# Tuning a minibinder against a Parcubacteria HIT family protein

The target is a HIT family protein from the Parcubacteria group.

Target sequence: MASNTKEPVHEKREECIFCAIAARSIPAEVVYEDENIIAFLDIHPHAPAHTVVIPKTHAATLLDLPEKDLQPLFTAVKKITRALLAAVAADGMTIGINHGKAAGQAIPHLHVHLMPRFRGDGGGSLHSVVRNVPQEPLEKLAARVRESLQSLS

Starting binder sequence: MDLEEVRELADRLEDGKLRALLLYLYRAFMAAEEDGGDSSELYQLFRTAVRAIRRRERRRRRRRQ

In silico complex, binder last:
């Protein structure tokens, strides 16, 4: 099965900027850190306090992250979301992951974007991020997805 | 500036200037990604600078022990 993404097949920890931030080898505006997770402000923010949450484990995507690190990641996302909502008096939060180059992932190290939202901020919802209306009936697509999930077990 | 020039600068620049170069390349790479252009060369340049910083930090850690 061939991948249609253009991500580097192999990137070493020594070349990863997010690993360098996690090791504190380069500066970032770090807002949270524990044994498994570090979070810092995005240097090209799309919202006030736009934050990036990463596992310290070097994993290119969600699919590469060890199972044991999933809970620490989303526990931290929950904590940081609460703090950001309070810190900037946000009306909501866009929480998202760009998975793969085709979805806009620029750095091959799993990162969760937390973007505080404000009434009237001019931004859209996840429904406006992608415009590729399916030409097949939903029933056929759902059957293929269910079949694919059954083959993973 | 090409990949060989970045390697040479990364070997000679003091830490502060090397970090500045890294941040400059990172910002340039992110801007190119947002514009939808070809960013592959910028990515290679910035990876080279990251590796250089990481190597220097590793050497300093070993010398302290």
């Amino acid at each position: 099965m061939a991948s249609n993404t253009k991500e580097p097949v192999h990137e070493k920890r020594e070349e990863c900027i997010f690993c360098a931030i996690a090791a504190r080898s380069i500066p970032a505006e770090v807002v949270y850190e524990d044994e498994n997770i570090i979070a810092f402000l995005d240097i090209h923010p799309h919202a006030p306090a736009h934050t990036v949450v990463i596992p310290k484990t070097h994993a290119a995507t969600l699919l590469d992250l060890p199972e044991k690190d999933l809970q620490p990641l989303f526990t931290a996302v929950k904590k940081i979301t609460r703090a950001l909502l309070a810190a900037v008096a946000a009306d909501g939060m866009t929480i998202g992951i760009n998975h793969g180059k085709a979805a806009g992932q620029a750095i091959p190290h799993l990162h969760v974007h937390l973007m505080p939202r404000f009434r009237g901020d001019g931004g859209g919802s996840l429904h406006s991020v992608v415009r590729n209306v399916p030409q097949e009936p939903l029933e056929k697509l759902a059957a293929r997805v269910r079949e694919s999930l059954q083959s993973l077990s | 500036m090409d990949l060989e020039e970045v390697r040479e600068l990364a070997d000679r620049l003091e830490d502060g200037k090397l970090r500045a170069l890294l941040l400059y390349l990172y910002r340039a790479f992110m801007a190119a990604e947002e514009d939808g252009g070809d960013s592959s060369e910028l990515y290679q340049l910035f990876r080279t600078a990251v590796r250089a910083i990481r190597r220097r930090e590793r050497r300093r850690r070993r010398r302290r022990q």

All structures here are computed, and every change in binding reflects how a prediction model rates that variant's interface, with nothing measured.

## 1. Y26→R and R58→K

With Y26→R in the binder's second helix and R58→K in its third, the design is predicted to bind worse than the starting sequence. The first mutation trades an aromatic ring for a flexible, charged chain, while the second keeps its charge. Neither sequence docks reliably, so contacts cannot explain the drop. The starting sequence remains the parent sequence.

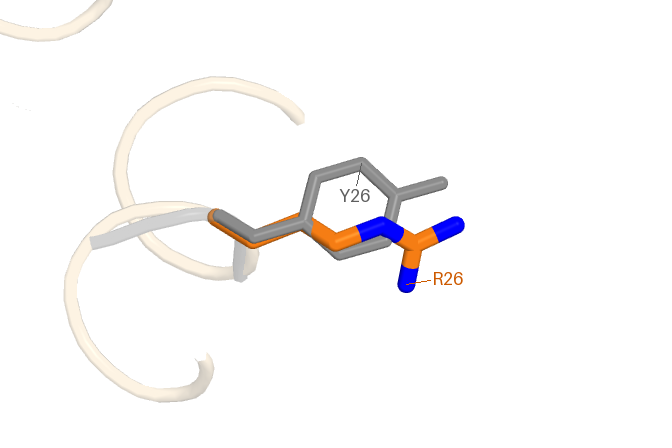
Y26→R with the old binder overlaid on the new pose, using gray for the old side chain, orange for the new and blue for target residues, though none is close enough to draw here. Only one of the repeated predictions is pictured each time, with dashes for its possible hydrogen bonds; a bond that most other predictions lack is treated as absent in the text.

## 2. R27→I and E34→D

Pairing R27→I with E34→D, both in helix 2, gives lower predicted affinity. One removes a positive charge and the other shortens an acidic side chain. There is still no trustworthy pose to interpret, and neither is kept.

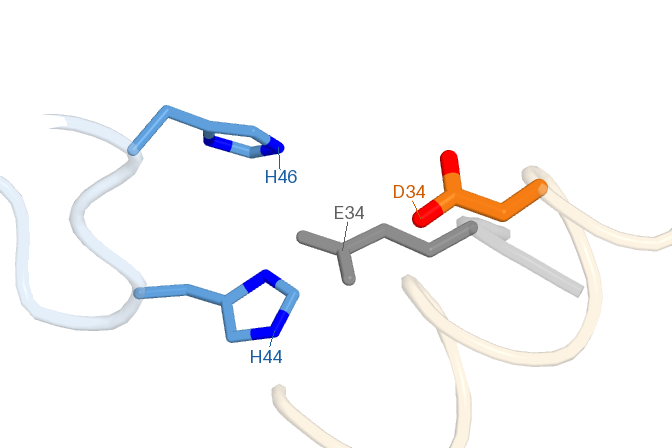
E34→D beside target H44 and H46.

## 3. E34→S and R47→K

E34→S in helix 2 and R47→K in helix 3 leave predicted binding about where it was. A small polar side chain replaces an acid, and one base replaces another. With the binder's placement still uncertain, this says little about either position. The parent sequence is unchanged.

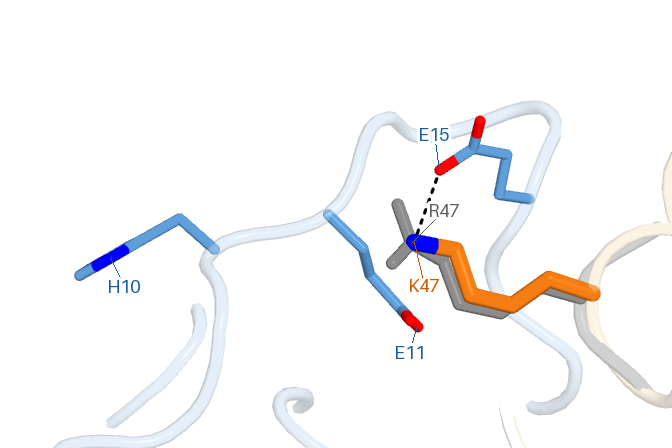
R47→K with target H10, E11 and E15.

## 4. F46→M

The single mutation F46→M in helix 3 is predicted to bind far better. The binder now adopts a credible pose, with its M46 resting against target I17.

Methionine is hydrophobic like phenylalanine, but slimmer and more flexible. It plausibly molds around the branched isoleucine where a rigid ring could not, although there is no reliable earlier pose to compare. This design becomes the parent sequence.

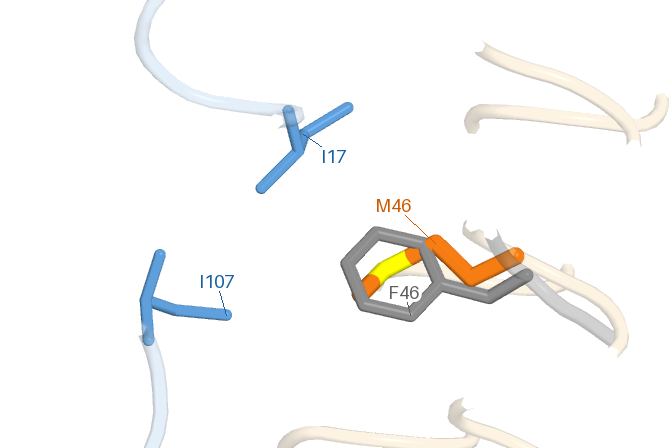
F46→M with target I17 and I107.

## 5. R47→G and R54→F

Combining R47→G and R54→F in helix 3 makes little difference to predicted affinity. Binder R47 lies along target E15 and forms a salt bridge with it, whereas glycine only grazes target E14 and E15. At position 54, arginine touches target A20, and phenylalanine extends that contact to K12, E14 and C19.

Elsewhere, binder R51 picks up target E14 and binder M30 leaves target I107. The ring's broader coverage may offset the lost salt bridge, but both mutations could also be nearly neutral. Neither is carried forward from this design.

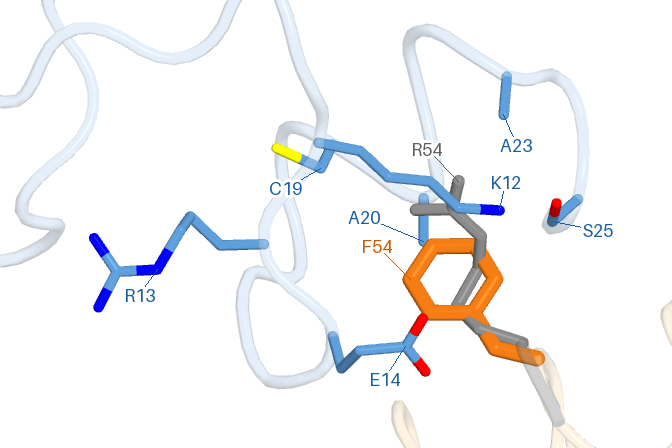
R54→F among target K12, R13, E14, C19, A20, A23 and S25.

## 6. L22→K

L22→K in helix 2 is predicted to be very harmful. In the parent sequence, the binder's leucine sits against target I17 and I26. With lysine there, the binder no longer has a dependable pose at all.

The likely problem is putting a charge against hydrophobic side chains, where it would shed water without gaining a partner. Leucine stays.

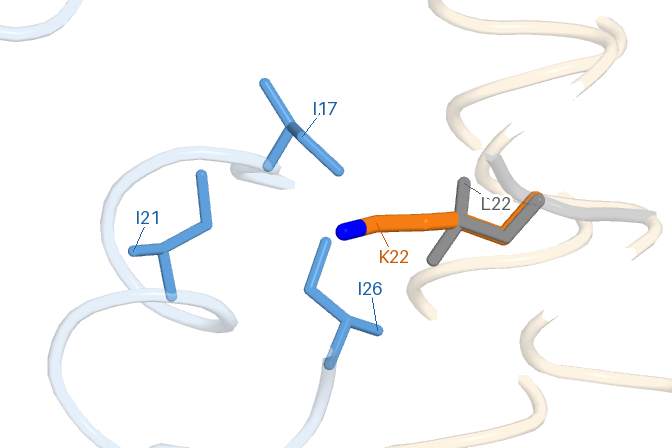
L22→K overlaid on the earlier design's pose, with target I17, I21 and I26.

## 7. R19→K and R51→W

With R19→K in helix 2 and R51→W in helix 3, the modelled interface is essentially as good as before. Lysine keeps the arginine's hydrogen bond to the backbone of target S25 but loses contact with target I26. Tryptophan still lies against target E15, though it cannot form the salt bridge that R51 makes. Binder M30 also shifts from target I107 to H44.

That salt bridge therefore looks dispensable here, perhaps because binder R47 also pairs with target E15. The parent sequence stands.

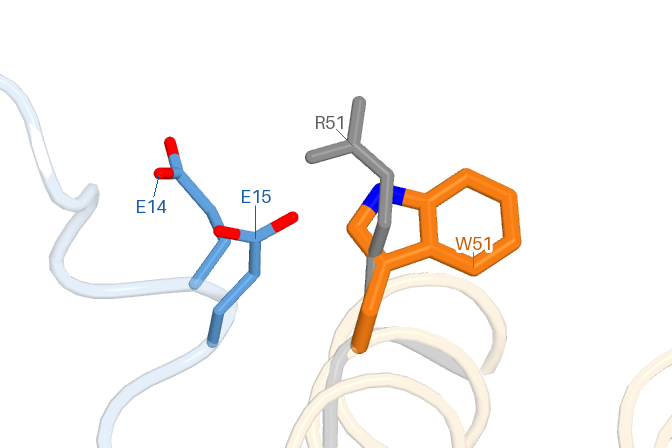
R51→W next to target E14 and E15.

## 8. E33→D and V50→P

The modelled interface deteriorates sharply with E33→D in helix 2 and V50→P in helix 3. Binder E33 rests on target A106, which the shorter aspartate hardly reaches. Binder V50 covers target E15, C16 and I17, and proline lets go of I17.

Further along the helix, binder R54 leaves target A20 and ends up near the similarly charged R13, while binder E57 loses its packing against target S25. Binder Y26 does gain target F18. Proline lacks the backbone NH that a helix needs, so distortion is a reasonable suspicion, but the aspartate may share the blame. Both are dropped.

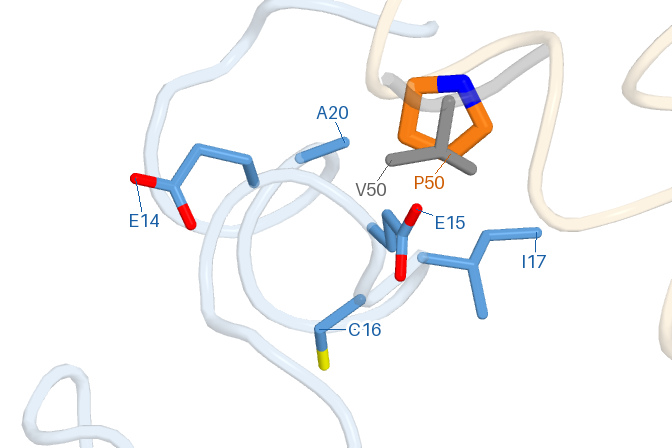
V50→P with target E14, E15, C16, I17 and A20.

## 9. R47→Q and E57→R

Predicted affinity is lower after R47→Q and E57→R, both in helix 3. Glutamine replaces the salt bridge to target E15 with hydrogen bonds to E11 and E15. Arginine at 57 retains the glutamate's contacts with target S25 and adds a hydrogen bond to the backbone of A23.

The neighbors rearrange too. Binder Y43 moves from target P108 to E11, binder M30 from target I107 to H44, and binder R54 from target A20 to the R13 backbone. The new polar contacts may not repay the hydrophobic ones given up, and the design is set aside.

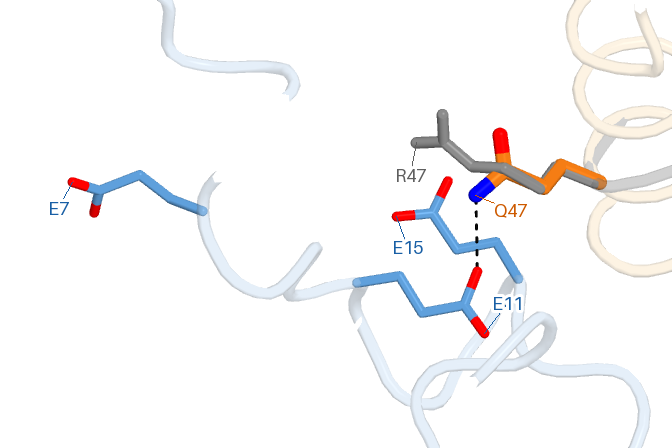
R47→Q with target E7, E11 and E15.

## 10. M30→Y and R54→Y

A design carrying M30→Y in helix 2 and R54→Y in helix 3 is predicted to bind much worse. Y30 contacts target H44 in place of methionine's partner, I107. Y54 leaves target A20 for R13 and E14, hydrogen bonding to the R13 backbone. Binder E57 stops leaning on target S25.

Both tyrosines thus abandon a nonpolar partner. Phenylalanine at 54 retains A20 in design 5, so the hydroxyl may be steering the ring away, but the effect of Y30 cannot be separated out. Neither is retained.

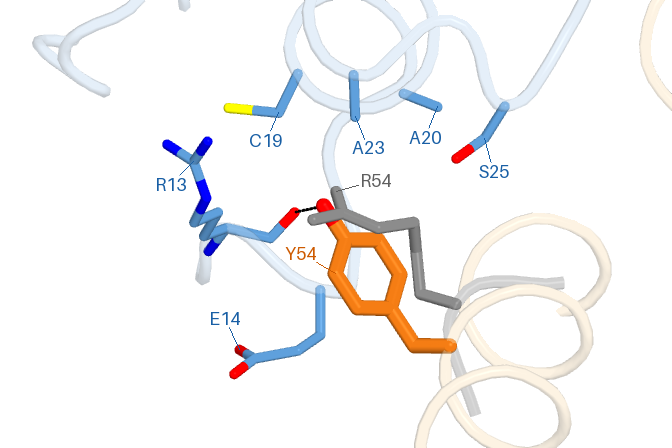
R54→Y with target R13, E14, C19, A20, A23 and S25.

## 11. L22→M and Y26→L

Making L22→M and Y26→L together in helix 2 causes a large fall in predicted affinity. Both positions keep their partners: target I17 and I26 for residue 22, and target I17 and I43 for residue 26. Binder I53 gains target I26, and binder M30 again swaps target I107 for H44.

These contacts do not explain so large a loss. Leucine may fill less of the space than the tyrosine ring, or the longer methionine may crowd the interface. The parent sequence carries on unchanged.

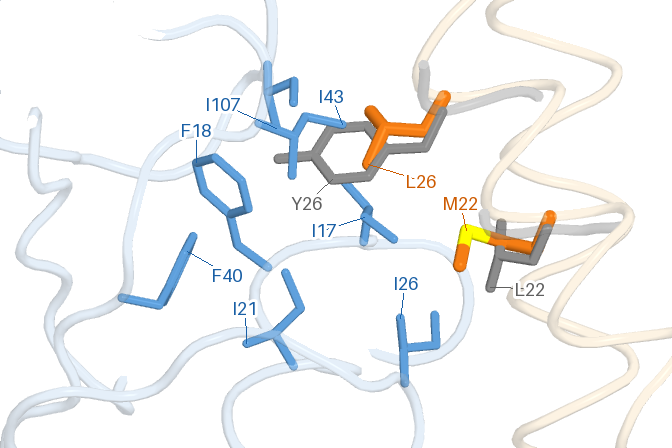
Y26→L and L22→M with target I17, F18, I21, I26, F40, I43 and I107.

## 12. R19→K, M30→I and R54→F

The modelled interface improves when R19→K and M30→I in helix 2 join R54→F in helix 3. K19 preserves both the hydrogen bond to the target S25 backbone and the contact with target I26. I30 touches target H44 and I107 together, whereas methionine has tended to reach one or the other. F54 holds target A20 and adds E14 and C19, although binder E57 loses its packing against target S25.

Isoleucine's branched shape may help it span both partners, and the phenyl ring suits the nonpolar C19 and A20. K19 and F54 have each appeared in a neutral design, but with different companions, so no single mutation earns the credit. All three enter the new parent sequence.

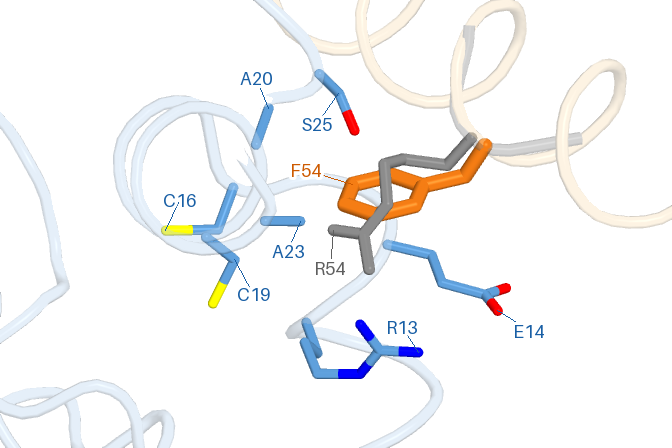
R54→F with target R13, E14, C16, C19, A20, A23 and S25.

## 13. E34→H

E34→H in helix 2 is predicted to be harmless, with no real benefit either. The binder's glutamate touches and hydrogen bonds to target H44 and H46, while histidine keeps only a packing contact with H44.

Those hydrogen bonds seem to contribute little overall, possibly because water can satisfy the same groups. E34 stays in the parent sequence.

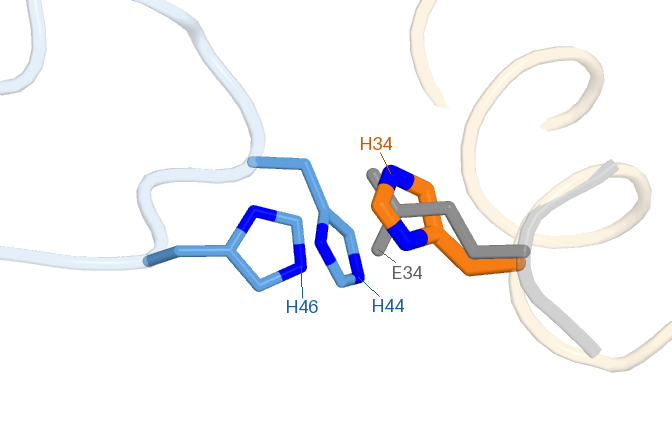
E34→H facing target H44 and H46.

## 14. L22→M, F29→W and E33→D

The helix 2 combination L22→M, F29→W and E33→D is predicted to bind far worse. M22 still meets target I17 and I26, and W29 meets target A106 and I107 just as phenylalanine does. D33 falls almost out of reach of target A106. A new salt bridge between binder R47 and target E11 does not rescue the design.

Both M22 and D33 have now appeared in separate large losses, which makes them suspects, though neither has been tested alone. Tryptophan's extra bulk could also contribute. All three are discarded.

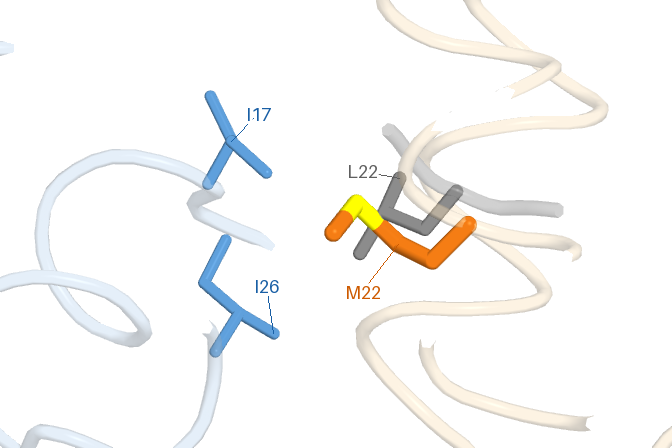
L22→M against target I17 and I26.

## 15. V50→L

On its own, V50→L in helix 3 lowers predicted affinity. Leucine touches the same target residues as valine, E15, C16 and I17, but binder M46, a helical turn away, loses its contact with target I17.

The larger side chain probably disturbs a snug fit around that isoleucine. Target I17 also loses a partner in the proline design, which suggests that keeping it covered matters. Valine remains.

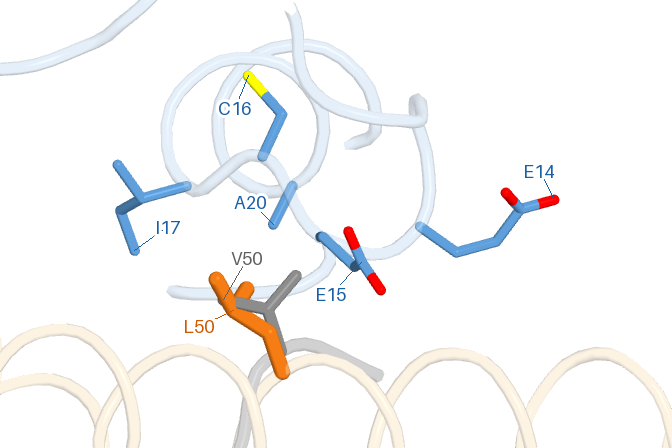
V50→L with target E14, E15, C16, I17 and A20.

## 16. E8→R and L22→A

E8→R in helix 1 together with L22→A in helix 2 gives higher predicted affinity. Position 8 has no consistent target contact with either side chain. Alanine at 22 only brushes target I17 and I26, but its neighbors gain contacts: binder K19 settles against target S25, L23 against target I26, and Y26 against target I107.

A smaller residue may let helix 2 seat more closely, which would also fit the poor results with the longer lysine and methionine. An indirect effect of R8 on charge or folding cannot be excluded. Both mutations are kept.

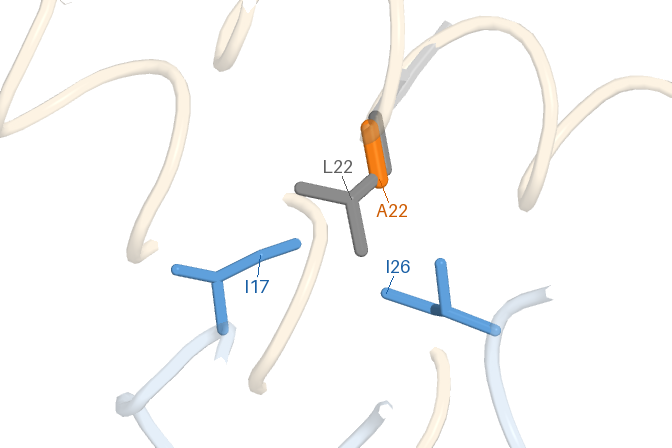
L22→A with target I17 and I26.

## What the predictions favor

Design 16 is the best overall, with a confidently modelled interface and far higher predicted affinity than the start. It carries E8→R, R19→K, L22→A, M30→I, F46→M and R54→F.

Final binder sequence: MDLEEVRRLADRLEDGKLKALALYLYRAFIAAEEDGGDSSELYQLMRTAVRAIFRRERRRRRRRQ

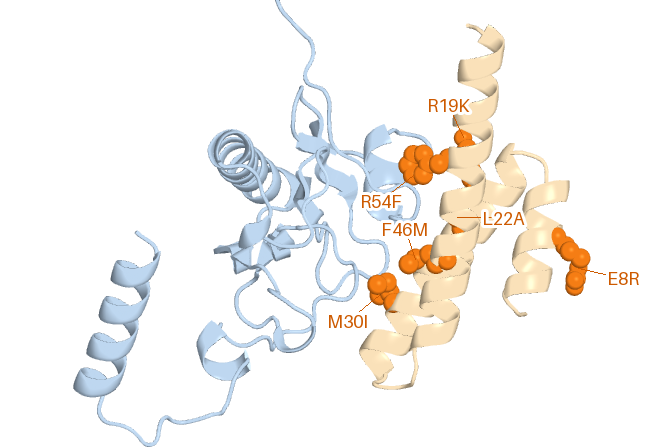
The whole final complex, with the target in pale blue, the binder in pale orange and side chains that differ from the start as orange spheres.

The predictions favor well-fitted hydrophobic side chains on helices 2 and 3. Target I17 is central, covered by the binder's aromatic Y26, flexible M46 and compact V50. The evidence is clearest for methionine over phenylalanine at 46 and valine over leucine at 50, since those were tested alone. Binder Y26, F29 and I30 join M46 around target I107, binder L23 and I53 cover target I26, and binder F54 lies over target C19 and A20. Position 22 appears to suit a small, uncharged residue.

Polar contacts surround this core. Binder K19 and E57 hydrogen bond to target S25, and binder E33, R47 and R58 form salt bridges with target K101, E15 and E14, respectively. Some polar positions look forgiving, notably 34, and extra hydrogen bonds do not reliably raise predicted affinity.

The predictions argue most directly against lysine at 22 and leucine at 50. Based only on combined mutations, they also discourage methionine at 22, replacing Y26, shortening E33, proline at 50, and tyrosines together at 30 and 54.